Interviewer: The binder covers an exposed strand edge and a neighbouring helix on an OmpA family protein from Aquisalimonas sp. 2447.

The target sequence, possibly a single domain, is MPPHEPLLGKLARALEAVEGRIVVAGHTDSQAIRTTRFPSNWHLSLERANSVARQLDERASLSGRLLPEGRGATEPVAGNDTAEGRARNRRVTIEIRTQ

The starting minibinder, 81 residues long, is MVEEMRKRVEELLEEIEEHGGEIDVEINPNGKEIIIPLPVDEENEEKDVIVRAESEEEHLTILIGFLEDYLKELIEEEAEQ

Computed backbone of the complex, before any changes:
Amino acid sequence: MPPHEPLLGKLARALEAVEGRIVVAGHTDSQAIRTTRFPSNWHLSLERANSVARQLDERASLSGRLLPEGRGATEPVAGNDTAEGRARNRRVTIEIRTQ
Amino acid sequence: MVEEMRKRVEELLEEIEEHGGEIDVEINPNGKEIIIPLPVDEENEEKDVIVRAESEEEHLTILIGFLEDYLKELIEEEAEQ
């Protein structure tokens, strides 16, 4: 069994310990993406969010709390000038909102 | 208390390392983000999963639960050998 599946499962179960909505937000770097499957960075980011949300939902009792969102490249956390910074921007955030 | 929870996290990370675990968890300077690398090359390739909560207490609650589960697995795997 792949070992990386247990990490996301452990996270899903840990999320049961807090209340509120769970926004699953996908992000890309600033590199323009245009493929037949993903016409824009927004489309790619939404699919990343959906993929993570499905995996969380399969592994823990979080139904009704998960809200997938695509954020495209609009919220960088690092510079897009370097490969390292772009890799940091290609991420998924899980945002807990109690209100 | 939040200070006690931070110390618990530090203890868990030390124990995980002592049992050969390799997990990098980064806490944002404001204590509001947990960064969990997801070393996946099949479906979640090249992604960090970052957890943000509205309070440090919620953040640490999630992190402690995650780390305790991870440590438990490491100990169980060692006991099998």

How do they fit together?

Designer: All structures and binding outcomes here are computed, and none has experimental support. The binder's second strand pairs with the target's V92, I94 and I96, while its second helix lies across the target's L7, K10, L11 and V18.

Interviewer: Substitutions are always in the binder. Take I50V/R52K/G65I. On the pairing strand, I50 rests against target R91 and T93, and R52 forms a salt bridge with target E95. In the second helix, G65 grazes target A14. Is the interaction likely to be reinforced?

Designer: Yes, likely reinforced, and this becomes the current lead. The backbone pairing survives, although V50 loses R91 and K52 only leans on E95. I65 now packs against A14. Filling that space and replacing a helix-weakening glycine may help, but the three substitutions share the credit.

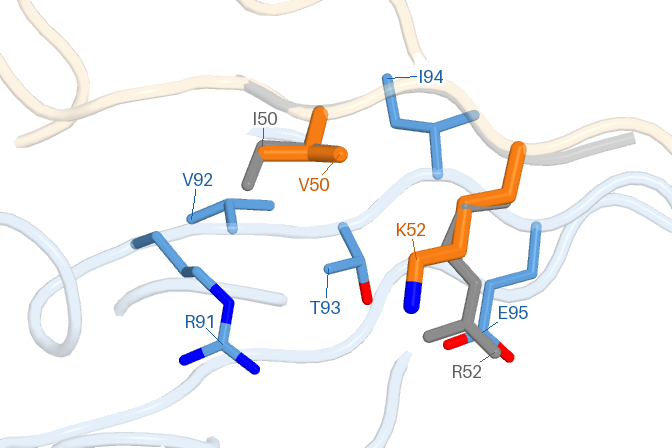
I50V and R52K beside target R91 to E95, with old side chains gray, new ones orange and target residues blue. Throughout, dashed lines are the polar contacts of just the one model drawn; the text counts only contacts that most of the models share.

Interviewer: In K52R/I62V/D69S, K52 starts against target E95, I62 against L15 and V18, and D69 against K10, with a salt bridge to R13. Is predicted binding enhanced?

Designer: No, diminished. R52 and V62 keep the same partners, but S69 cannot form the R13 salt bridge. That is a plausible cost, though not an isolated one.

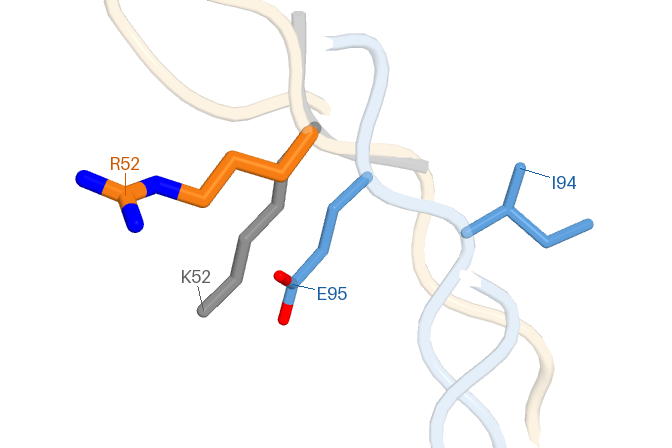
K52R beside target I94 and E95.

Interviewer: E80, at the end of the second helix, only brushes target P2. Should E80H bind more tightly or more loosely than the current lead?

Designer: Neither; it is predicted to bind about as well. H80 finds no lasting partner, which suggests a peripheral position. The lead stays.

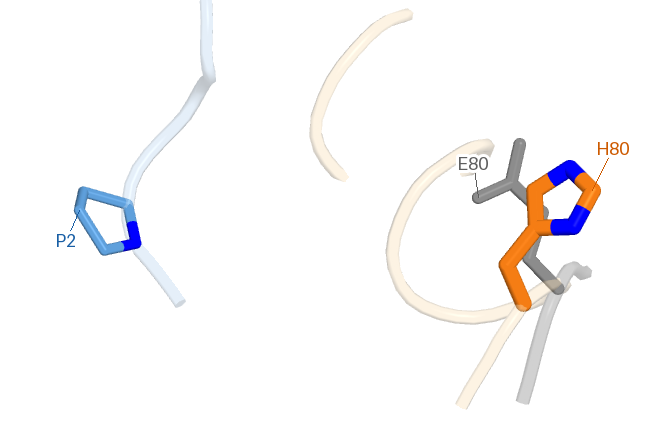
E80H near target P2.

Interviewer: Consider E42G/E54Q/I65A. Loop residue E42 skims target R37, loop residue E54 touches R97 and hydrogen-bonds to T98, and I65 sits on A14. Is the interaction likely to be strengthened?

Designer: No, likely left as is, so none is kept. G42 loses contact, Q54 retains the hydrogen bonding, and A65 still reaches A14. Opposing effects could be hidden in the combination.

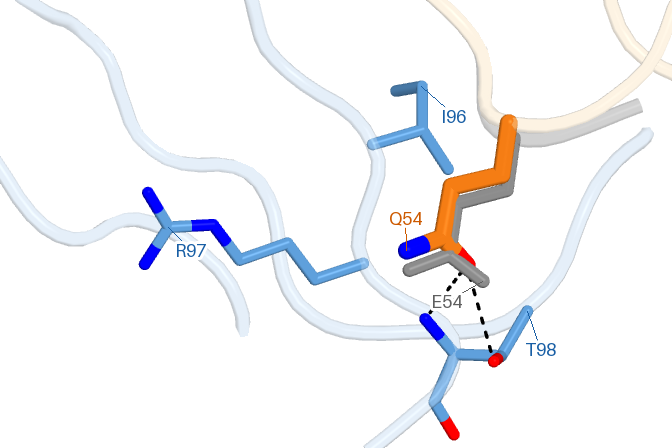
E54Q beside target I96, R97 and T98.

Interviewer: What about A53I/E54K/E77A? Loop residue A53 lies on target I96, E54 holds R97 and T98, and E77 in the second helix hydrogen-bonds to H4. Does modelled binding improve?

Designer: No, it falls sharply. I53 stays on I96, but K54 loses R97 and T98, and A77 loses H4. A positive lysine may be unwelcome beside R97, although either of the other substitutions could contribute.

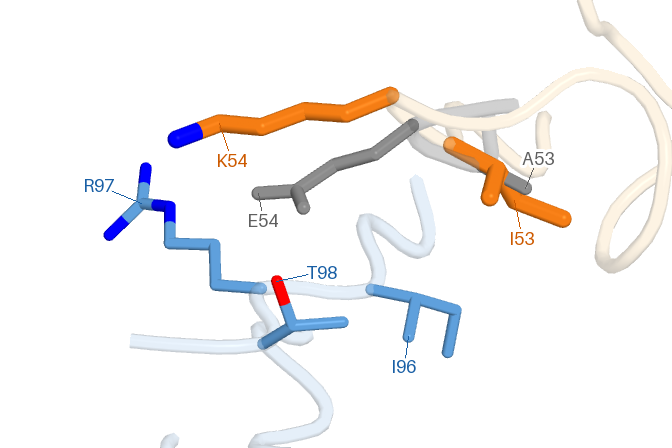
E54K and A53I beside target I96, R97 and T98.

Interviewer: In V40F/I62T/E73Q, loop residue V40 begins against target V52, with a backbone hydrogen bond to S51. I62 covers L15 and V18, while E73 contacts H4 and E5 and forms a salt bridge with K10. Is the predicted grip tighter or looser?

Designer: Much looser. F40 keeps V52 but loses the hydrogen bond, T62 shifts to I96, and Q73 meets K10 with a hydrogen bond instead of a salt bridge. Weaker hydrophobic cover and lost charge pairing are both possible causes.

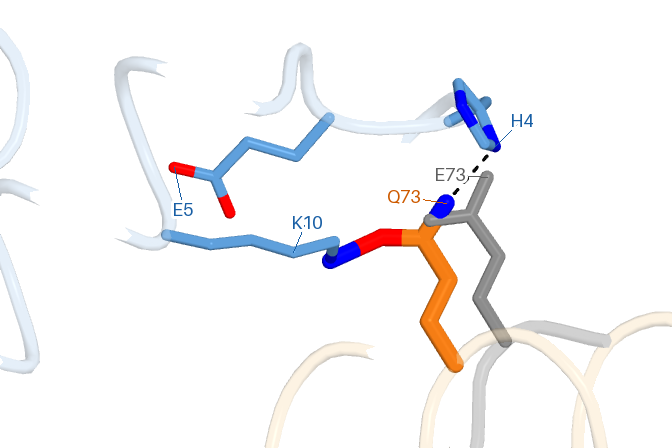
E73Q beside target H4, E5 and K10.

Interviewer: K47, on the pairing strand, lies against target R48 and R90, positive beside positive. Is K47M likely to reinforce the interaction?

Designer: No, it is likely unchanged, and the lead stands. M47 removes the like charge and also reaches R91, so that repulsion apparently costs little.

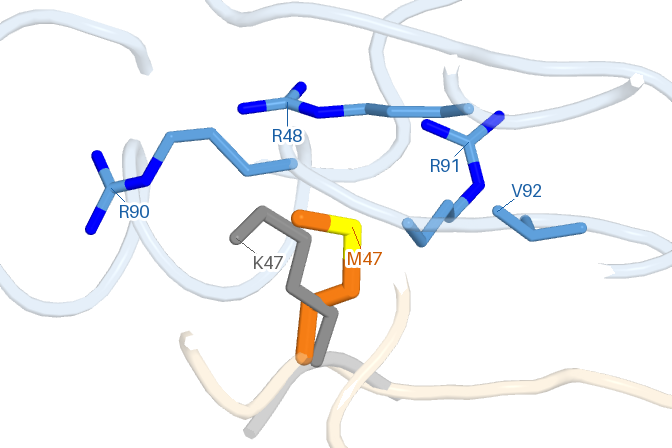
K47M among target R48, R90, R91 and V92.

Interviewer: V40Y replaces the valine touching target S51 and V52. Is predicted binding enhanced?

Designer: No, essentially unaltered, so valine stays. Y40 makes no persistent contact, suggesting that this lead can manage without that attachment.

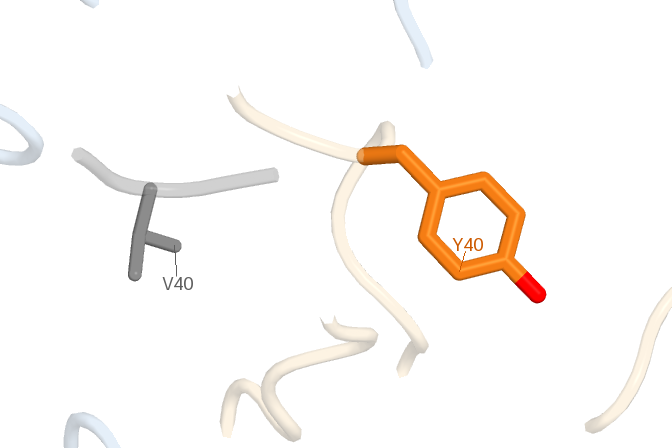
V40Y, with the old binder laid onto the new pose and no target residue close enough to draw.

Interviewer: Take V50E/A53P/F66M. V50 lies on target T93, A53 on I96, and F66, in the second helix, on L7, K10 and L11. Would you expect tighter or looser binding?

Designer: The prediction is far looser. E50 gains a salt bridge with R91 but leaves T93, P53 hardly reaches I96, and M66 loses L7. The lost packing may outweigh the new charge pair, and proline may also distort the strand's exit.

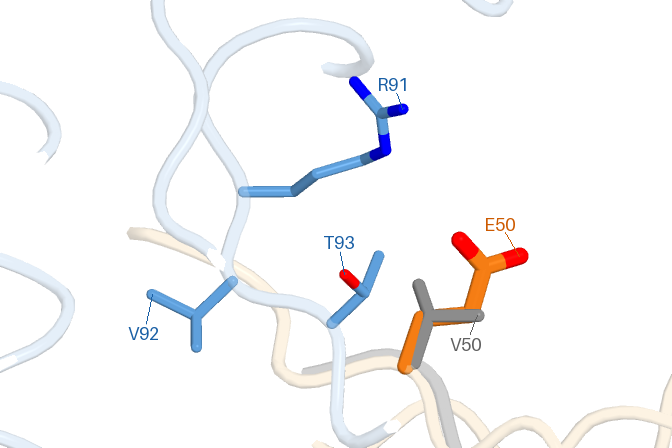
V50E beside target R91, V92 and T93.

Interviewer: And E54Q alone, where the glutamate touches target R97 and hydrogen-bonds to T98? Is the interaction likely to be reinforced?

Designer: Yes, likely reinforced, and it joins the current lead. Q54 keeps its hydrogen bond to the T98 backbone and adds packing against I96. A neutral amide may settle more easily beside that hydrophobic residue. Earlier, E42G and I65A together seem to have masked the benefit.

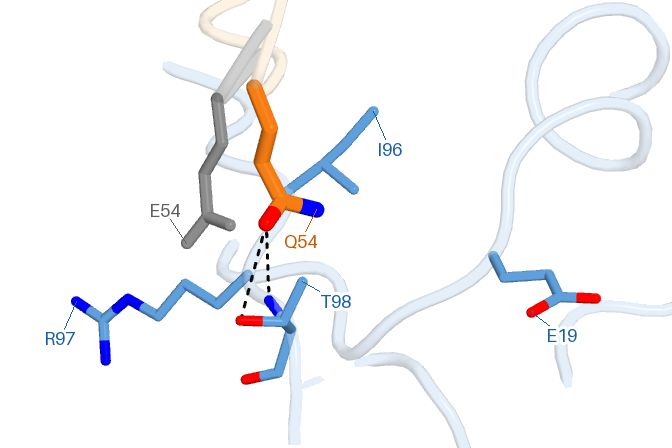
E54Q among target E19, I96, R97 and T98.

Interviewer: In V50T/F66V/E73K, V50 starts on target T93, F66 on L7, K10 and L11, and E73 in its salt bridge with K10. Does computed binding improve?

Designer: No, it is greatly diminished, and the binder has no reliably predicted placement, so I cannot describe new contacts. Chemically, valine offers less cover than phenylalanine, and K73 would face the positive K10, but these are inferences.

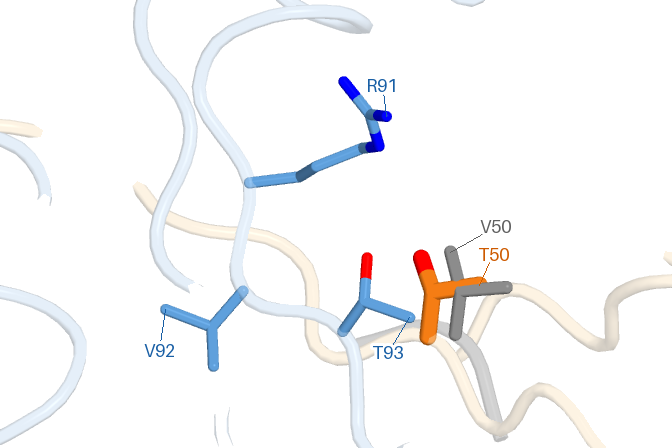
V50T with target R91, V92 and T93.

Interviewer: I35, on the binder's first strand, just brushes target R88. Should I35L bind more tightly or more loosely?

Designer: More loosely, by prediction. L35 has no stable partner, and the contacts do little to explain the drop. Leucine generally favors strands less than isoleucine does, so the cause might lie within the binder.

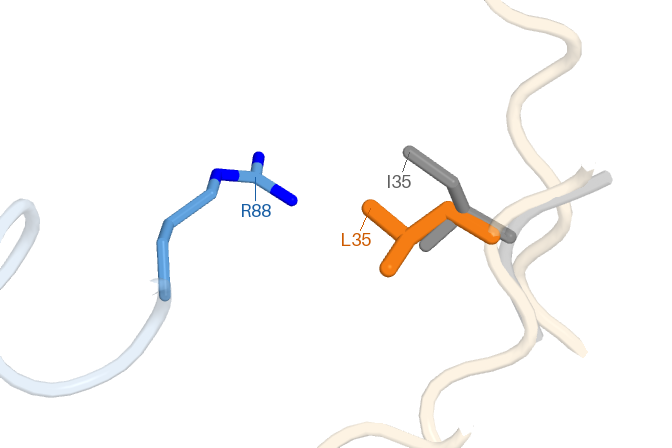
I35L near target R88.

Interviewer: On that same strand, L38 packs against target L7 and L8. Is L38M likely to strengthen the interaction?

Designer: Yes, likely strengthened, giving a new current lead. M38 keeps both leucines. Nearby, binder D41 and E43 gain salt bridges with target R48, and binder V40 gains a backbone hydrogen bond to S51. Flexible methionine may let the adjoining loop sit more favorably.

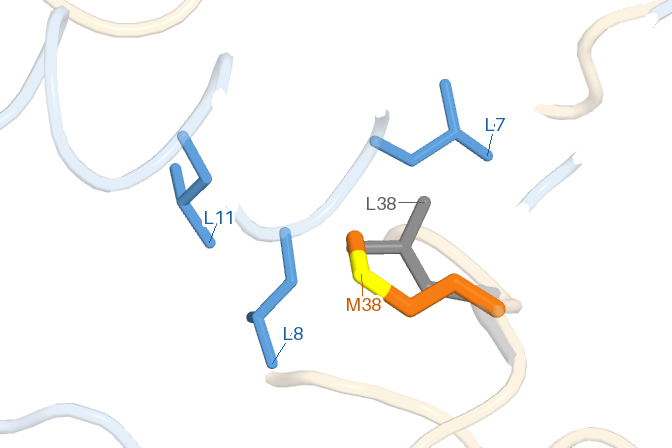
L38M beside target L7, L8 and L11.

Interviewer: Consider E45D/D48F/F66M. Loop residue E45 forms a salt bridge with target R90. D48 forms one with R88 and pairs its backbone with V92, and F66 covers L7, K10 and L11. Is modelled binding enhanced?

Designer: No, heavily diminished. The shorter D45 scarcely reaches R90, F48 touches R88 without a salt bridge, and M66 again loses L7, as does binder Y70. Both charge pairing and helix packing suffer, so no single substitution can be blamed.

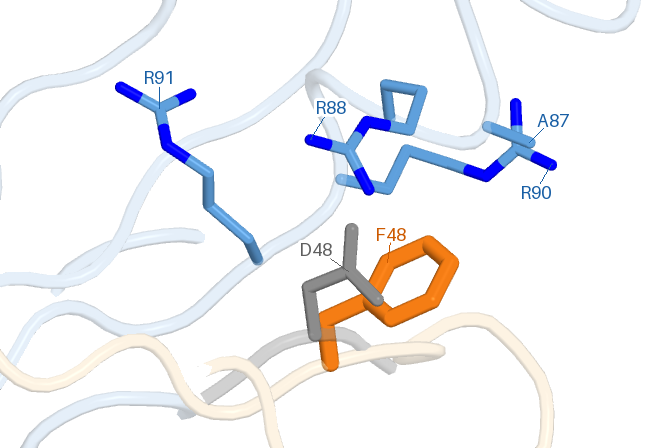
D48F beside target A87, R88, R90 and R91.

Interviewer: V40 now touches target V52 and hydrogen-bonds through its backbone to S51 and Q55. Is V40H predicted to hold more tightly or more loosely?

Designer: Far more loosely. H40 loses those contacts, and the salt bridges from binder E43 and D48 disappear. Tyrosine also lost contact here without penalty, but in an earlier lead. The loop may matter more with M38 present, or histidine may disturb it differently.

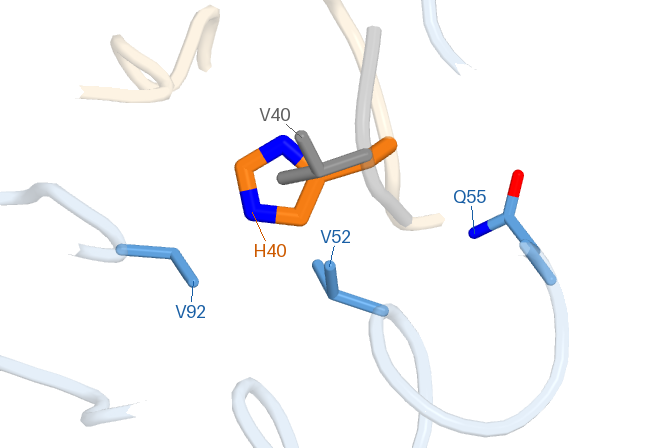
V40H near target V52, Q55 and V92.

Interviewer: In I16V/E57I/E77I, I16 is in the first helix and the others are in the second. None has a regular target partner in the current lead. Is the interaction likely to be reinforced?

Designer: Yes, likely reinforced, and all three are carried forward. Only I77 gains a contact, against target H4. Packing on that ring may help, though V16 and I57 could act through the binder's fold.

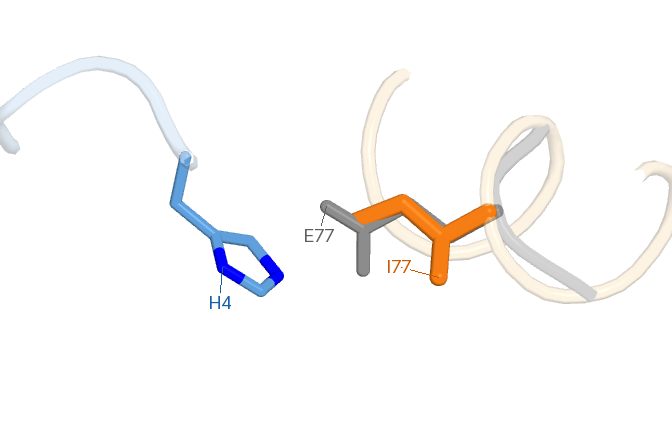
E77I beside target H4.

Interviewer: Binder D48 currently contacts the target only through backbone pairing with V92. Does D48R enhance predicted binding?

Designer: No, it reduces it greatly. The pairing remains, but the new arginine lies against target R88, with R90 and R91 nearby. Charge repulsion is a likely reason. Phenylalanine here also belonged to a much poorer candidate, consistent with a preference for the acid.

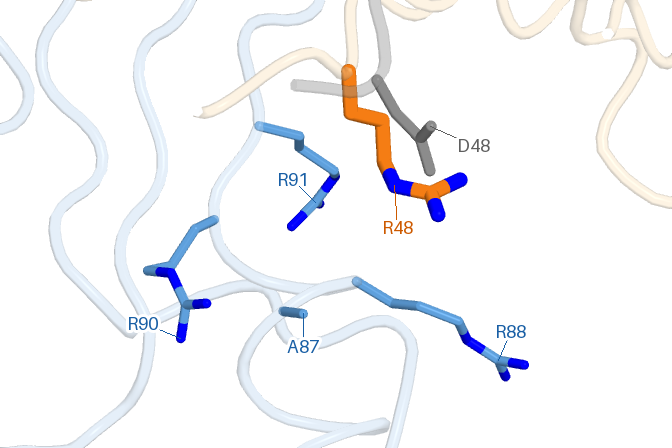
D48R beside target A87, R88, R90 and R91.

Interviewer: Which design comes out best overall?

Designer: The one carrying I16V/L38M/I50V/R52K/E54Q/E57I/G65I/E77I. It is predicted to bind far better than the start, with a confidently modelled interface.

Its sequence is MVEEMRKRVEELLEEVEEHGGEIDVEINPNGKEIIIPMPVDEENEEKDVVVKAQSEIEHLTILIIFLEDYLKELIEIEAEQ

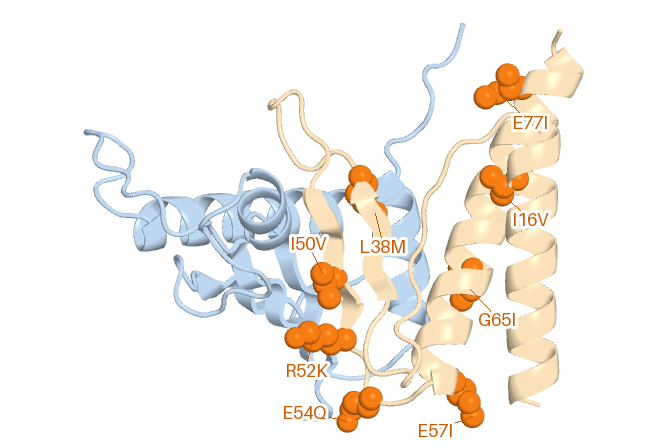
The final complex, with the target pale blue, the binder pale orange and side chains that differ from the start as orange spheres.

Interviewer: What does this target want from a binder?

Designer: The predictions favor a strand at binder positions 48 to 52 paired with target V92, I94 and I96, with aspartate at 48 near the arginines and neutral glutamine at 54 beside T98. They favor methionine at 38 against target L7 and L8, and valine at 40 in the adjoining loop.

On the binder's second helix, the best candidates have hydrophobic I62, I65, F66 and I77 over target V18, A14, L7 and L11, and H4 respectively. Acidic D69 and E73 meet target R13 and K10. That evidence comes from combined substitutions, so individual roles are less certain.

The clearest things to avoid are arginine at 48, histidine at 40 and leucine at 35. More tentatively, the predictions argue against lysine at 54, shrinking I62 or F66, and removing the acids that face the target's basic helix.